Antibody Fv variants against a Micrococcaceae RelE/ParE family toxin

Target, a type II toxin-antitoxin system RelE/ParE family toxin: MSYAVQLAPAAVRQLRKLPPDPRRRIQAAIELLAETPRAPGAKKLTGSSGDWRVRTGDYRIIYEIRDAQLIVLVVAMGHRRDIYQH

Starting Fv: VH: QVQLQQSGPRLVRPSQTLSLTCAISGDSITNDRVGWSWIRQSPSRGLEWLGRTLYLGSWYNDYAVSVKSRITVNPDTSRNQFTLQLNSVTPEDTALYYCARGEDPTDDGMLIFDYWGQGTLVTVSS VL: QSALTQPASVSGSPGQSITISCTGTSSDGVNMDLVSWYQQHPDKAPKVLLYEVSKRPSGVSSRFSGSKSGNTASLTISGLQAEDQADYHCSSETWLAPAVFGGGTKLTVL

Folding the sequences together gives this model.
């Protein structure tokens, strides 16, 4: 079952700012999430948001899985040093 | 100067597909600083963003939840245009349809719609 | 229901200042720091007046100003003129979409 990828407005801005090589890797990772949103490397984040995280190199992709709509909503991305968890 | 020229039928029967085209001049559909949207307007619901296509080395399409199951927005780079297809229309889809360019004027802000097509009033009726 | 609420209509006399409100609900994920305002005259497409609450694009009169308090953004039109009679729409992004619009406000100049 294939999910549609949507990018939250903040994620679009973050993707635009990435250098070419990390951007290609993140885009490739996003394509894989469309096929397998709950891949073995994905981690469900603690808290009430229900967000998920995958890694590609030093970068992180934060996303939501909307099963009823078959959507993977990418909410944020960036270098691990720039991604906050408190 | 950027101009958006719309074309397509003005009358569509219920259950059919509404199809509209937006031709772009003065900019490229692959401009990676903007997005290309469809927005409709009706007296009962006001302005309603429907969906968009944008190019960032790959194509990304985003759709409003309310129409996600019925909508497709397709870019056409060879003609420098993009299309709206809305399947299974009902009279509630009667509206004035606009295409629009979304620009981010601050590079850190939100998109604003700075150029709009002329609008196409589409009536869905038997 | 729209995630942004505007009054249906407002009115004022030439020379007065008027204010149009736009209120978001926190449960819809609307970013009230990114509110834009559009002016729409009859039979024309909307034209952006303000973005990011209070910023004006080049060519927009300083009579149009914007502010925000809590979950309510405001458009103020000072020195009201007959040509200001139009529909006014607020917009902002949500977690899901680059734009959601308020229901619109019809401004009548008396």
């Amino acid at each position: 079952m294939s999910y549609a990828v949507q990018l939250a407005p903040a994620a679009v801005r973050q993707l635009r700012k990435l250098p070419p090589d990390p951007r290609r890797r993140i885009q490739a990772a996003i394509e894989l999430l469309a096929e397998t949103p709950r891949a073995p490397g994905a981690k469900k984040l603690t808290g009430s948001s229900g967000d998920w995280r995958v890694r590609t190199g030093d970068y992180r992709i934060i996303y939501e899985i909307r099963d009823a709509q078959l959507i993977v909503l990418v909410v944020a991305m960036g270098h691990r040093r720039d991604i906050y968890q408190h | 100067q950027v101009q958006l020229q719309q074309s397509g039928p003005r009358l569509v029967r219920p259950s059919q597909t509404l199809s509209l085209t937006c031709a772009i001049s003065g900019d490229s559909i692959t401009n990676d600083r903007v997005g290309w949207s469809w927005i409709r307007q009706s007296p009962s619901r006001g302005l309603e963003w429907l969906g968009r296509t944008l190019y960032l080395g790959s194509w990304y399409n985003d759709y409003a939840v309310s129409v996600k199951s019925r909508i497709t927005v397709n870019p056409d780079t060879s003609r420098n245009q993009f299309t709206l297809q809305l399947n299974s229309v009902t009279p509630e889809d009667t509206a004035l349809y606009y295409c629009a360019r979304g620009e981010d004027p601050t590079d850190d802000g939100m998109l604003i719609f700075d150029y709009w097509g002329q609008g196409t009033l589409v009536t869905v009726s038997s | 229901q729209s995630a942004l609420t505007q009054p249906a209509s407002v009115s004022g006399s030439p020379g007065q200042s008027i204010t149009i409100s736009c209120t978001g609900t926190s449960s819809d994920g609307v970013n009230m720091d990114l509110v834009s305002w559009y002016q729409q005259h009859p039979d024309k497409a909307p034209k952006v007046l303000l973005y990011e609450v209070s910023k004006r694009p080049s060519g927009v009169s300083s009579r149009f100003s914007g502010s925000k308090s809590g979950n309510t953004a405001s458009l103020t039109i000072s020195g009201l003129q007959a040509e200001d009679q139009a529909d006014y729409h607020c917009s902002s992004e949500t977690w899901l979409a680059p734009a959601v619009f308020g229901g619109g406000t019809k401004l009548t100049v008396l």

The site spans helix and strand. The target's helical residues include Pro9, Val12, Leu15 and Gln27, together with the basic Arg13, Arg16, Lys17 and Arg23. Its strands supply Val5, Gln6, Leu7, Glu64, Arg66, Leu73 and Val75, and its loops add Ala8 and Asp51.

Binder residues carry H: or L: for the heavy or light chain, and target residues have no prefix. Numbering runs sequentially along each chain and follows no antibody scheme. All structures and binding effects here are computed rather than measured, so they may be mistaken. Each round is compared with the working design, the best variant up to that point.

Round 1 tries H:L56K in CDR-H2, and predicted binding is reduced. The edit trades a hydrophobic side chain for a positive one, but neither the start nor the variant can be placed reliably on the target. Contacts therefore cannot explain this uncertain comparison, and the start remains the working design.

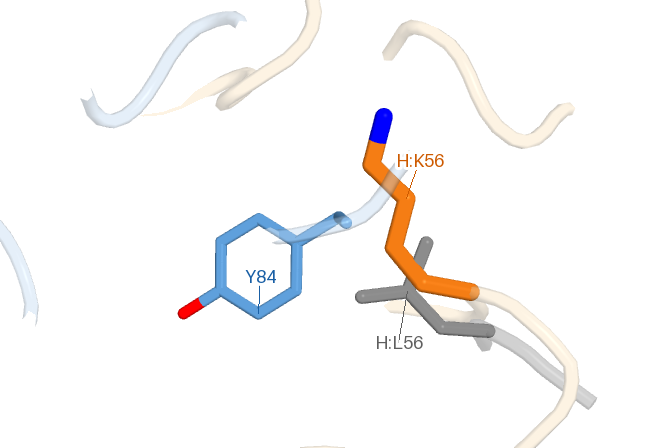
H:L56K near target Tyr84, with the old binder laid onto the new pose, the old side chain gray, the new one orange and the target blue. Here and below, any dashes link polar atoms that lie close in one sampled model; a bond that most other predictions lack is treated as absent in the text.

In round 2, L:L96H in CDR-L3 improves predicted binding. The Fv now takes a defined position, with L:His96 hydrogen bonding to target Arg66. Leucine's side chain cannot form hydrogen bonds, so a polar ring plausibly suits this partly charged strand surface better. The edit is kept.

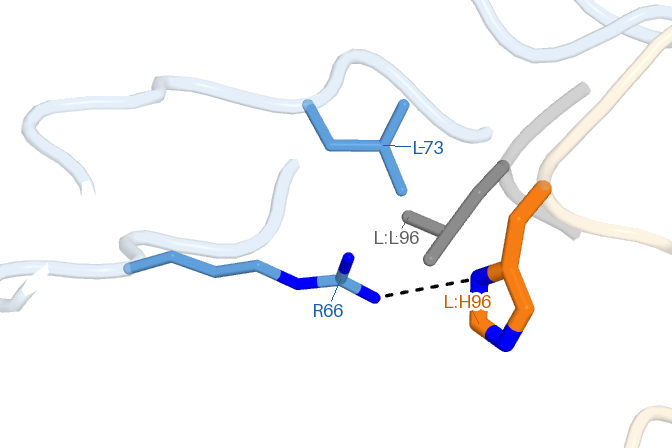
L:L96H with target Arg66 and Leu73.

Round 3 makes H:Y60K in CDR-H2, and predicted affinity falls sharply. H:Tyr60 rests against target Leu7 and Leu15 and hydrogen bonds to Gln27, whereas the lysine variant has no dependable binding mode. A flexible, charged chain is probably a poor substitute for a ring covering hydrophobic surface. The tyrosine stays.

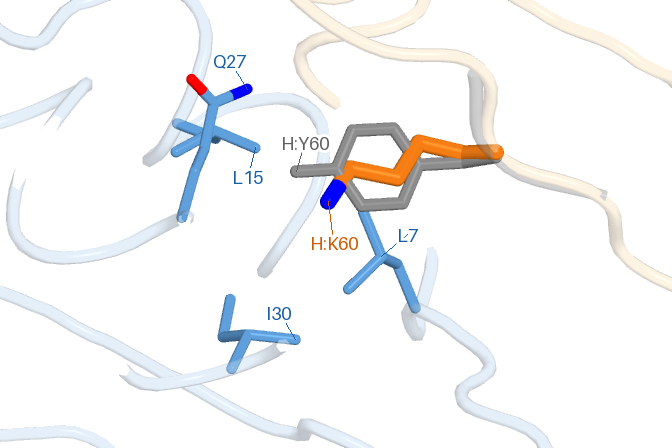
H:Y60K, laid onto the earlier design's pose, with target Leu7, Leu15, Gln27 and Ile30.

With H:D107Q in round 4, predicted binding is essentially unchanged. This CDR-H3 position only grazes target Lys17 as either aspartate or glutamine, so its negative charge appears to contribute little. The edit is not carried forward.

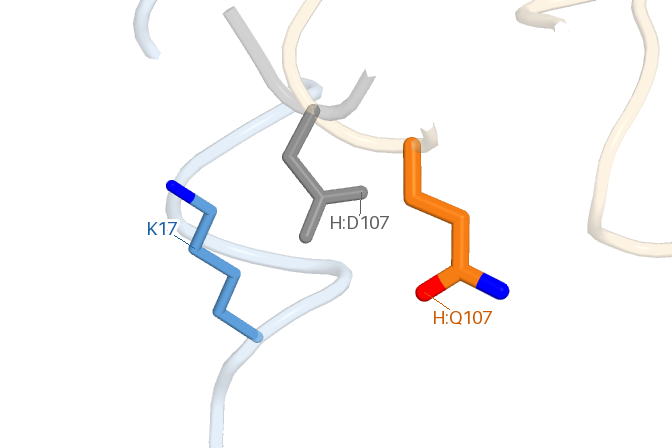
H:D107Q beside target Lys17.

Round 5 combines H:D32E/L:A97E, and predicted affinity is higher. In CDR-H1, H:Glu32 keeps the backbone hydrogen bond to target Arg16 and adds a salt bridge to Arg23, presumably because glutamate reaches farther than aspartate. In CDR-L3, L:Glu97 makes only marginal contact with target Pro9, as the alanine does. The contacts point toward the heavy-chain edit, but neither is tested alone, so the gain belongs to the pair. Both enter the working design.

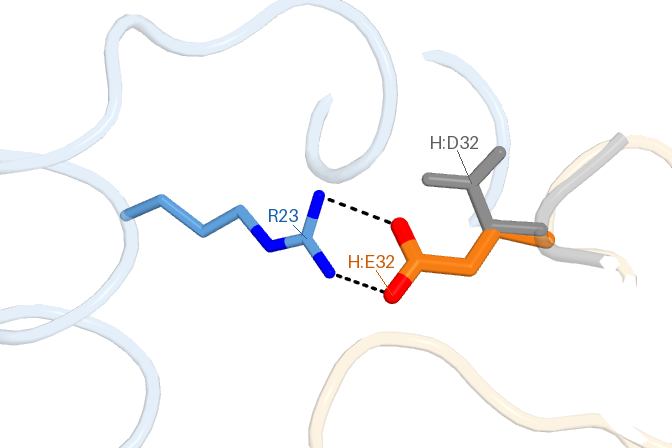
H:D32E with target Arg23.

H:D107P, in round 6, is predicted to stabilize the complex. The proline itself merely brushes target Arg13 and Lys17, but nearby H:Gly109 gains a backbone hydrogen bond to Arg13. Since glutamine removes the same charge without benefit, the likelier explanation is that proline restricts CDR-H3 to a shape that presents its backbone to the target. The proline is retained.

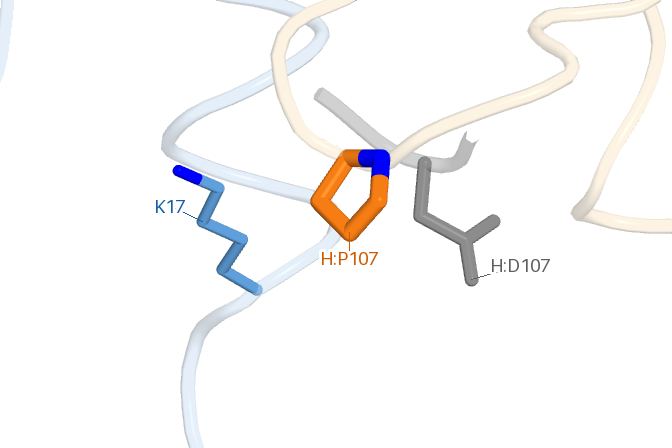
H:D107P beside target Lys17.

Round 7 introduces H:R52W in CDR-H2, and predicted binding is greatly reduced. H:Arg52 has only light contact with target Leu7 and Val12, and tryptophan packs more closely against Val12. Elsewhere, however, framework residue H:Asp62 loses its packing against target Gln6 and its hydrogen bond to the Leu7 backbone, while H:Lys68 parts from target Ile71. The bulky ring seems to gain local contact at the cost of displacing the framework from the strand. The arginine stays.

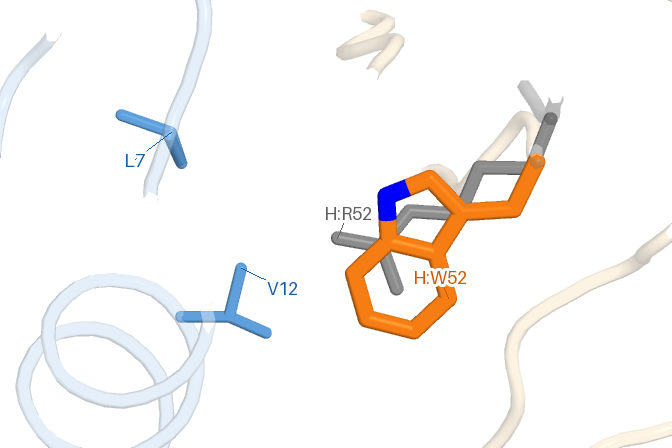
H:R52W with target Leu7 and Val12.

In round 8, H:E32G gives much lower predicted affinity. Glycine removes the carboxylate that pairs with target Arg23, and the variant no longer settles into a reliable pose. Added flexibility may also disturb the backbone hydrogen bond to Arg16. The position evidently matters, although this edit cannot separate charge from loop shape. H:Glu32 remains.

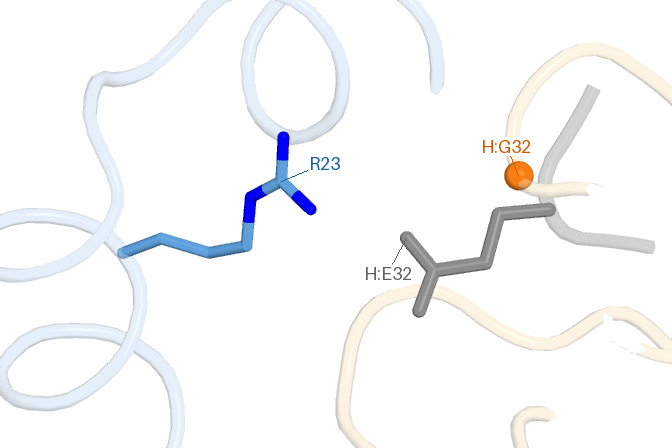
H:E32G with target Arg23.

Round 9 tests L:W95K in CDR-L3, and predicted affinity rises. The tryptophan only skims target Ala8 and Pro9, while lysine forms salt bridges with Asp51 and Glu64 and lies against Val75. Its neighbor L:His96 gives up the hydrogen bond to target Arg66 and instead bonds to and packs against Glu64. Lysine appears to fit because its hydrocarbon stem can cross nonpolar surface and deliver a positive charge to an acidic patch. The edit joins the working design.

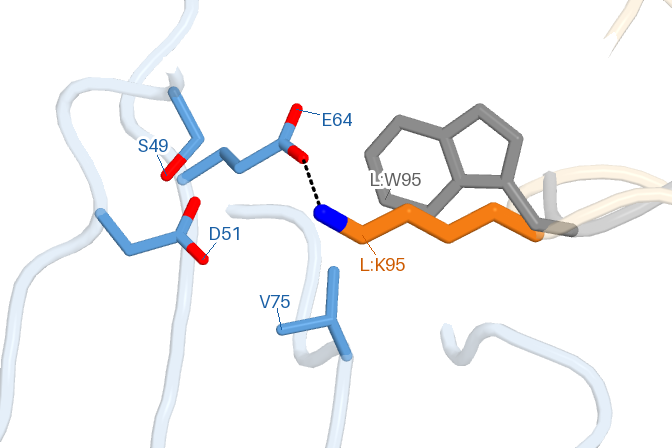
L:W95K with target Ser49, Asp51, Glu64 and Val75.

L:H96Y leaves predicted binding about the same in round 10. Tyrosine reproduces histidine's hydrogen bond to target Glu64 and its packing against Glu64 and Leu73. Either polar aromatic ring seems able to do this job, and the working design keeps histidine.

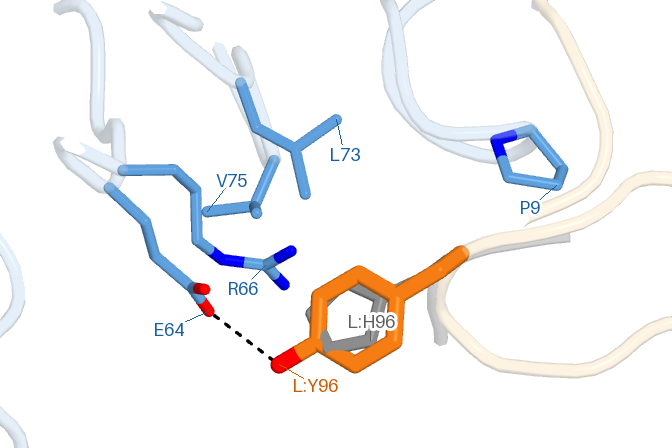
L:H96Y among target Pro9, Glu64, Arg66, Leu73 and Val75.

Round 11 makes H:L54I in CDR-H2, with no appreciable change in predicted affinity. Both isomers sit against target Val12, which suggests that this hydrophobic contact tolerates a different branching pattern. Leucine is retained.

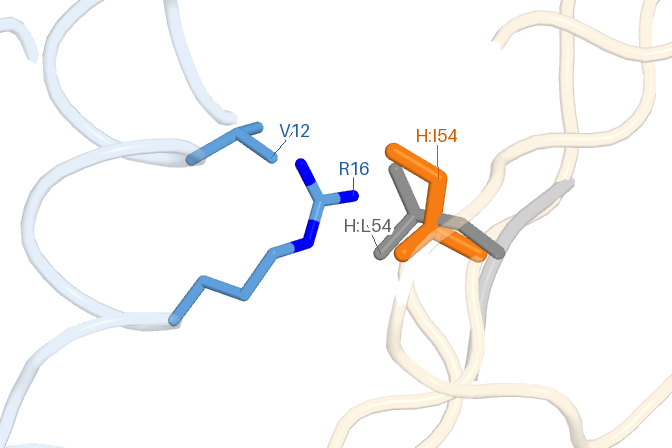
H:L54I with target Val12 and Arg16.

Round 12 pairs H:R33K/L:H96Y, and predicted affinity holds roughly steady. In CDR-H1, lysine preserves arginine's charge and its glancing contact with target Arg16. L:Tyr96 again matches histidine's contacts with target Glu64 and Leu73. Because the tyrosine is neutral alone, H:R33K is probably close to neutral too. Neither edit is adopted.

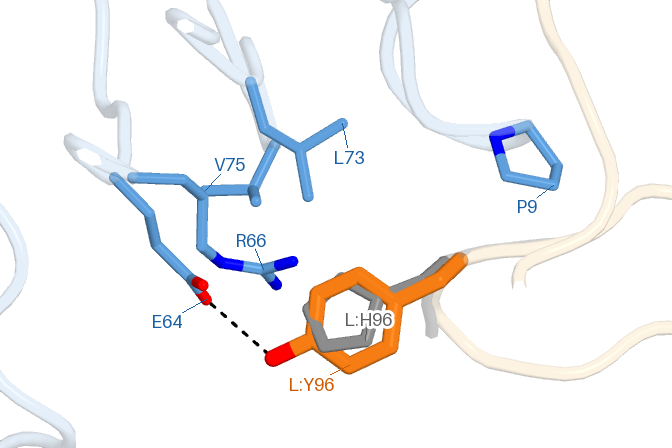
The L:H96Y edit of the pair, with target Pro9, Glu64, Arg66, Leu73 and Val75.

In round 13, H:L54R is predicted to destabilize the complex severely. Arginine still packs against target Val12, but it brings a positive charge close to Arg16, and both H:Glu32 and H:Val34 lose their backbone hydrogen bonds to that residue. Given that isoleucine is tolerated, repulsion and extra length are the likely causes, with an edit in CDR-H2 undoing contacts made by CDR-H1. The edit is dropped.

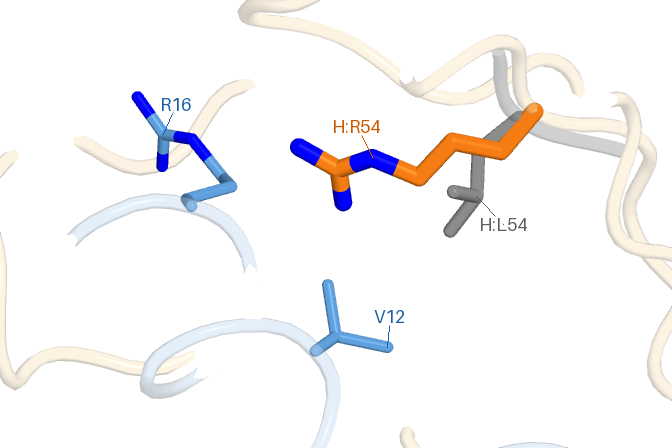
H:L54R with target Val12 and Arg16.

Round 14 applies H:L56T/H:Y60F in CDR-H2, and predicted affinity is far lower. H:Leu56 packs against target Leu15 and Arg16 and makes backbone hydrogen bonds to Arg23 and Gln27. Threonine keeps the Leu15 and Gln27 contacts and adds a side-chain bond to Gln27, but loses those with Arg16 and Arg23. H:Phe60 preserves the tyrosine's packing against target Val5, Leu7 and Leu15 and also reaches Ile30, yet lacks the hydroxyl that bonds to Gln27.

Beyond the edited positions, H:Ser58 gains a hydrogen bond to target Glu31, while L:His96 loses its bond and packing with Glu64. The new contacts apparently fail to make up for those lost, though the damage cannot be assigned to either edit alone. Both are discarded.

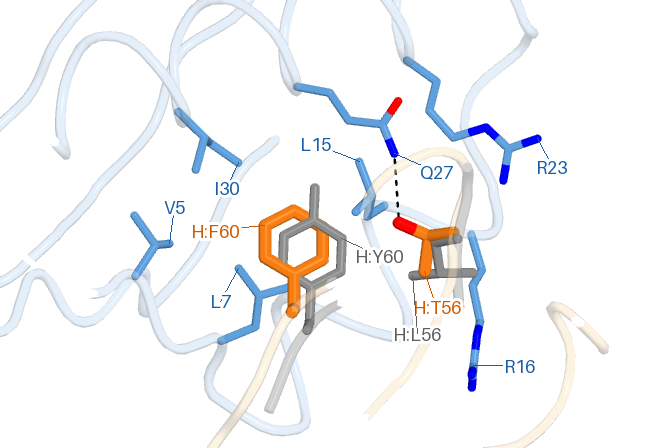
H:L56T/H:Y60F with target Val5, Leu7, Leu15, Arg16, Arg23, Gln27 and Ile30.

With H:D108N in round 15, predicted binding is effectively unchanged. The CDR-H3 salt bridge to target Lys17 becomes a hydrogen bond, suggesting that a neutral polar partner is enough here. The aspartate stays.

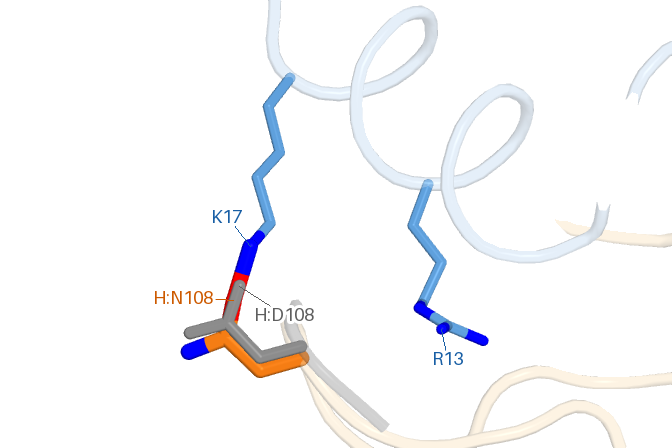
H:D108N with target Arg13 and Lys17.

The best design overall is the one from round 9, carrying H:D32E/H:D107P/L:W95K/L:L96H/L:A97E. Its predicted binding is greatly improved over the start, and its interface is modelled with confidence.

Final Fv: VH: QVQLQQSGPRLVRPSQTLSLTCAISGDSITNERVGWSWIRQSPSRGLEWLGRTLYLGSWYNDYAVSVKSRITVNPDTSRNQFTLQLNSVTPEDTALYYCARGEDPTPDGMLIFDYWGQGTLVTVSS VL: QSALTQPASVSGSPGQSITISCTGTSSDGVNMDLVSWYQQHPDKAPKVLLYEVSKRPSGVSSRFSGSKSGNTASLTISGLQAEDQADYHCSSETKHEPAVFGGGTKLTVL

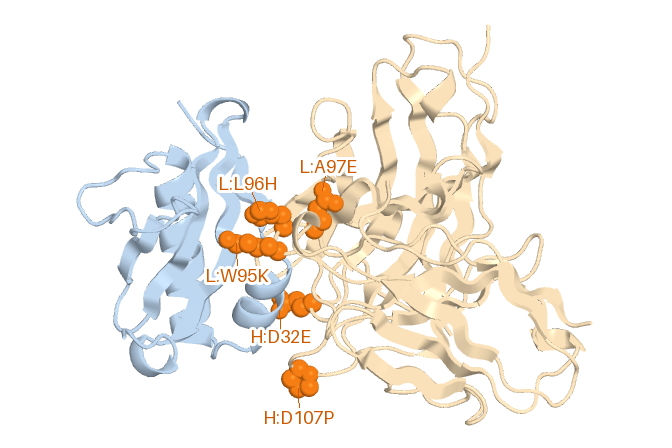
The whole final complex, with the target pale blue, the binder pale orange and the side chains that differ from the start as orange spheres.

Against this target, the predictions favor a hydrophobic CDR-H2 surface flanked by well-placed charges. That surface needs an aliphatic residue such as H:Leu54 or isoleucine against target Val12, with H:Leu56 and H:Tyr60 together covering Val5, Leu7 and Leu15 and bonding to Gln27. The target's basic helical residues are best met by acidic H:Glu32 at Arg23, CDR-H1 backbone bonds to Arg16, and proline at H:107, which seems to position CDR-H3 against Arg13. Aspartate or asparagine serves at H:108. L:Glu93 also pairs with target Arg13, though no edit tests it. On the strand side, the predictions favor L:Lys95 at target Asp51 and Glu64, histidine or tyrosine at L:96, and intact framework contacts from H:Asp62 and H:Tyr63 to the Gln6–Leu7 segment.

The predictions argue against a positive charge at H:54 or H:60, tryptophan at H:52, glycine at H:32, and the combination H:L56T/H:Y60F. They also favor judging each edit across the whole interface, since a residue can keep or gain a contact of its own while others are lost elsewhere.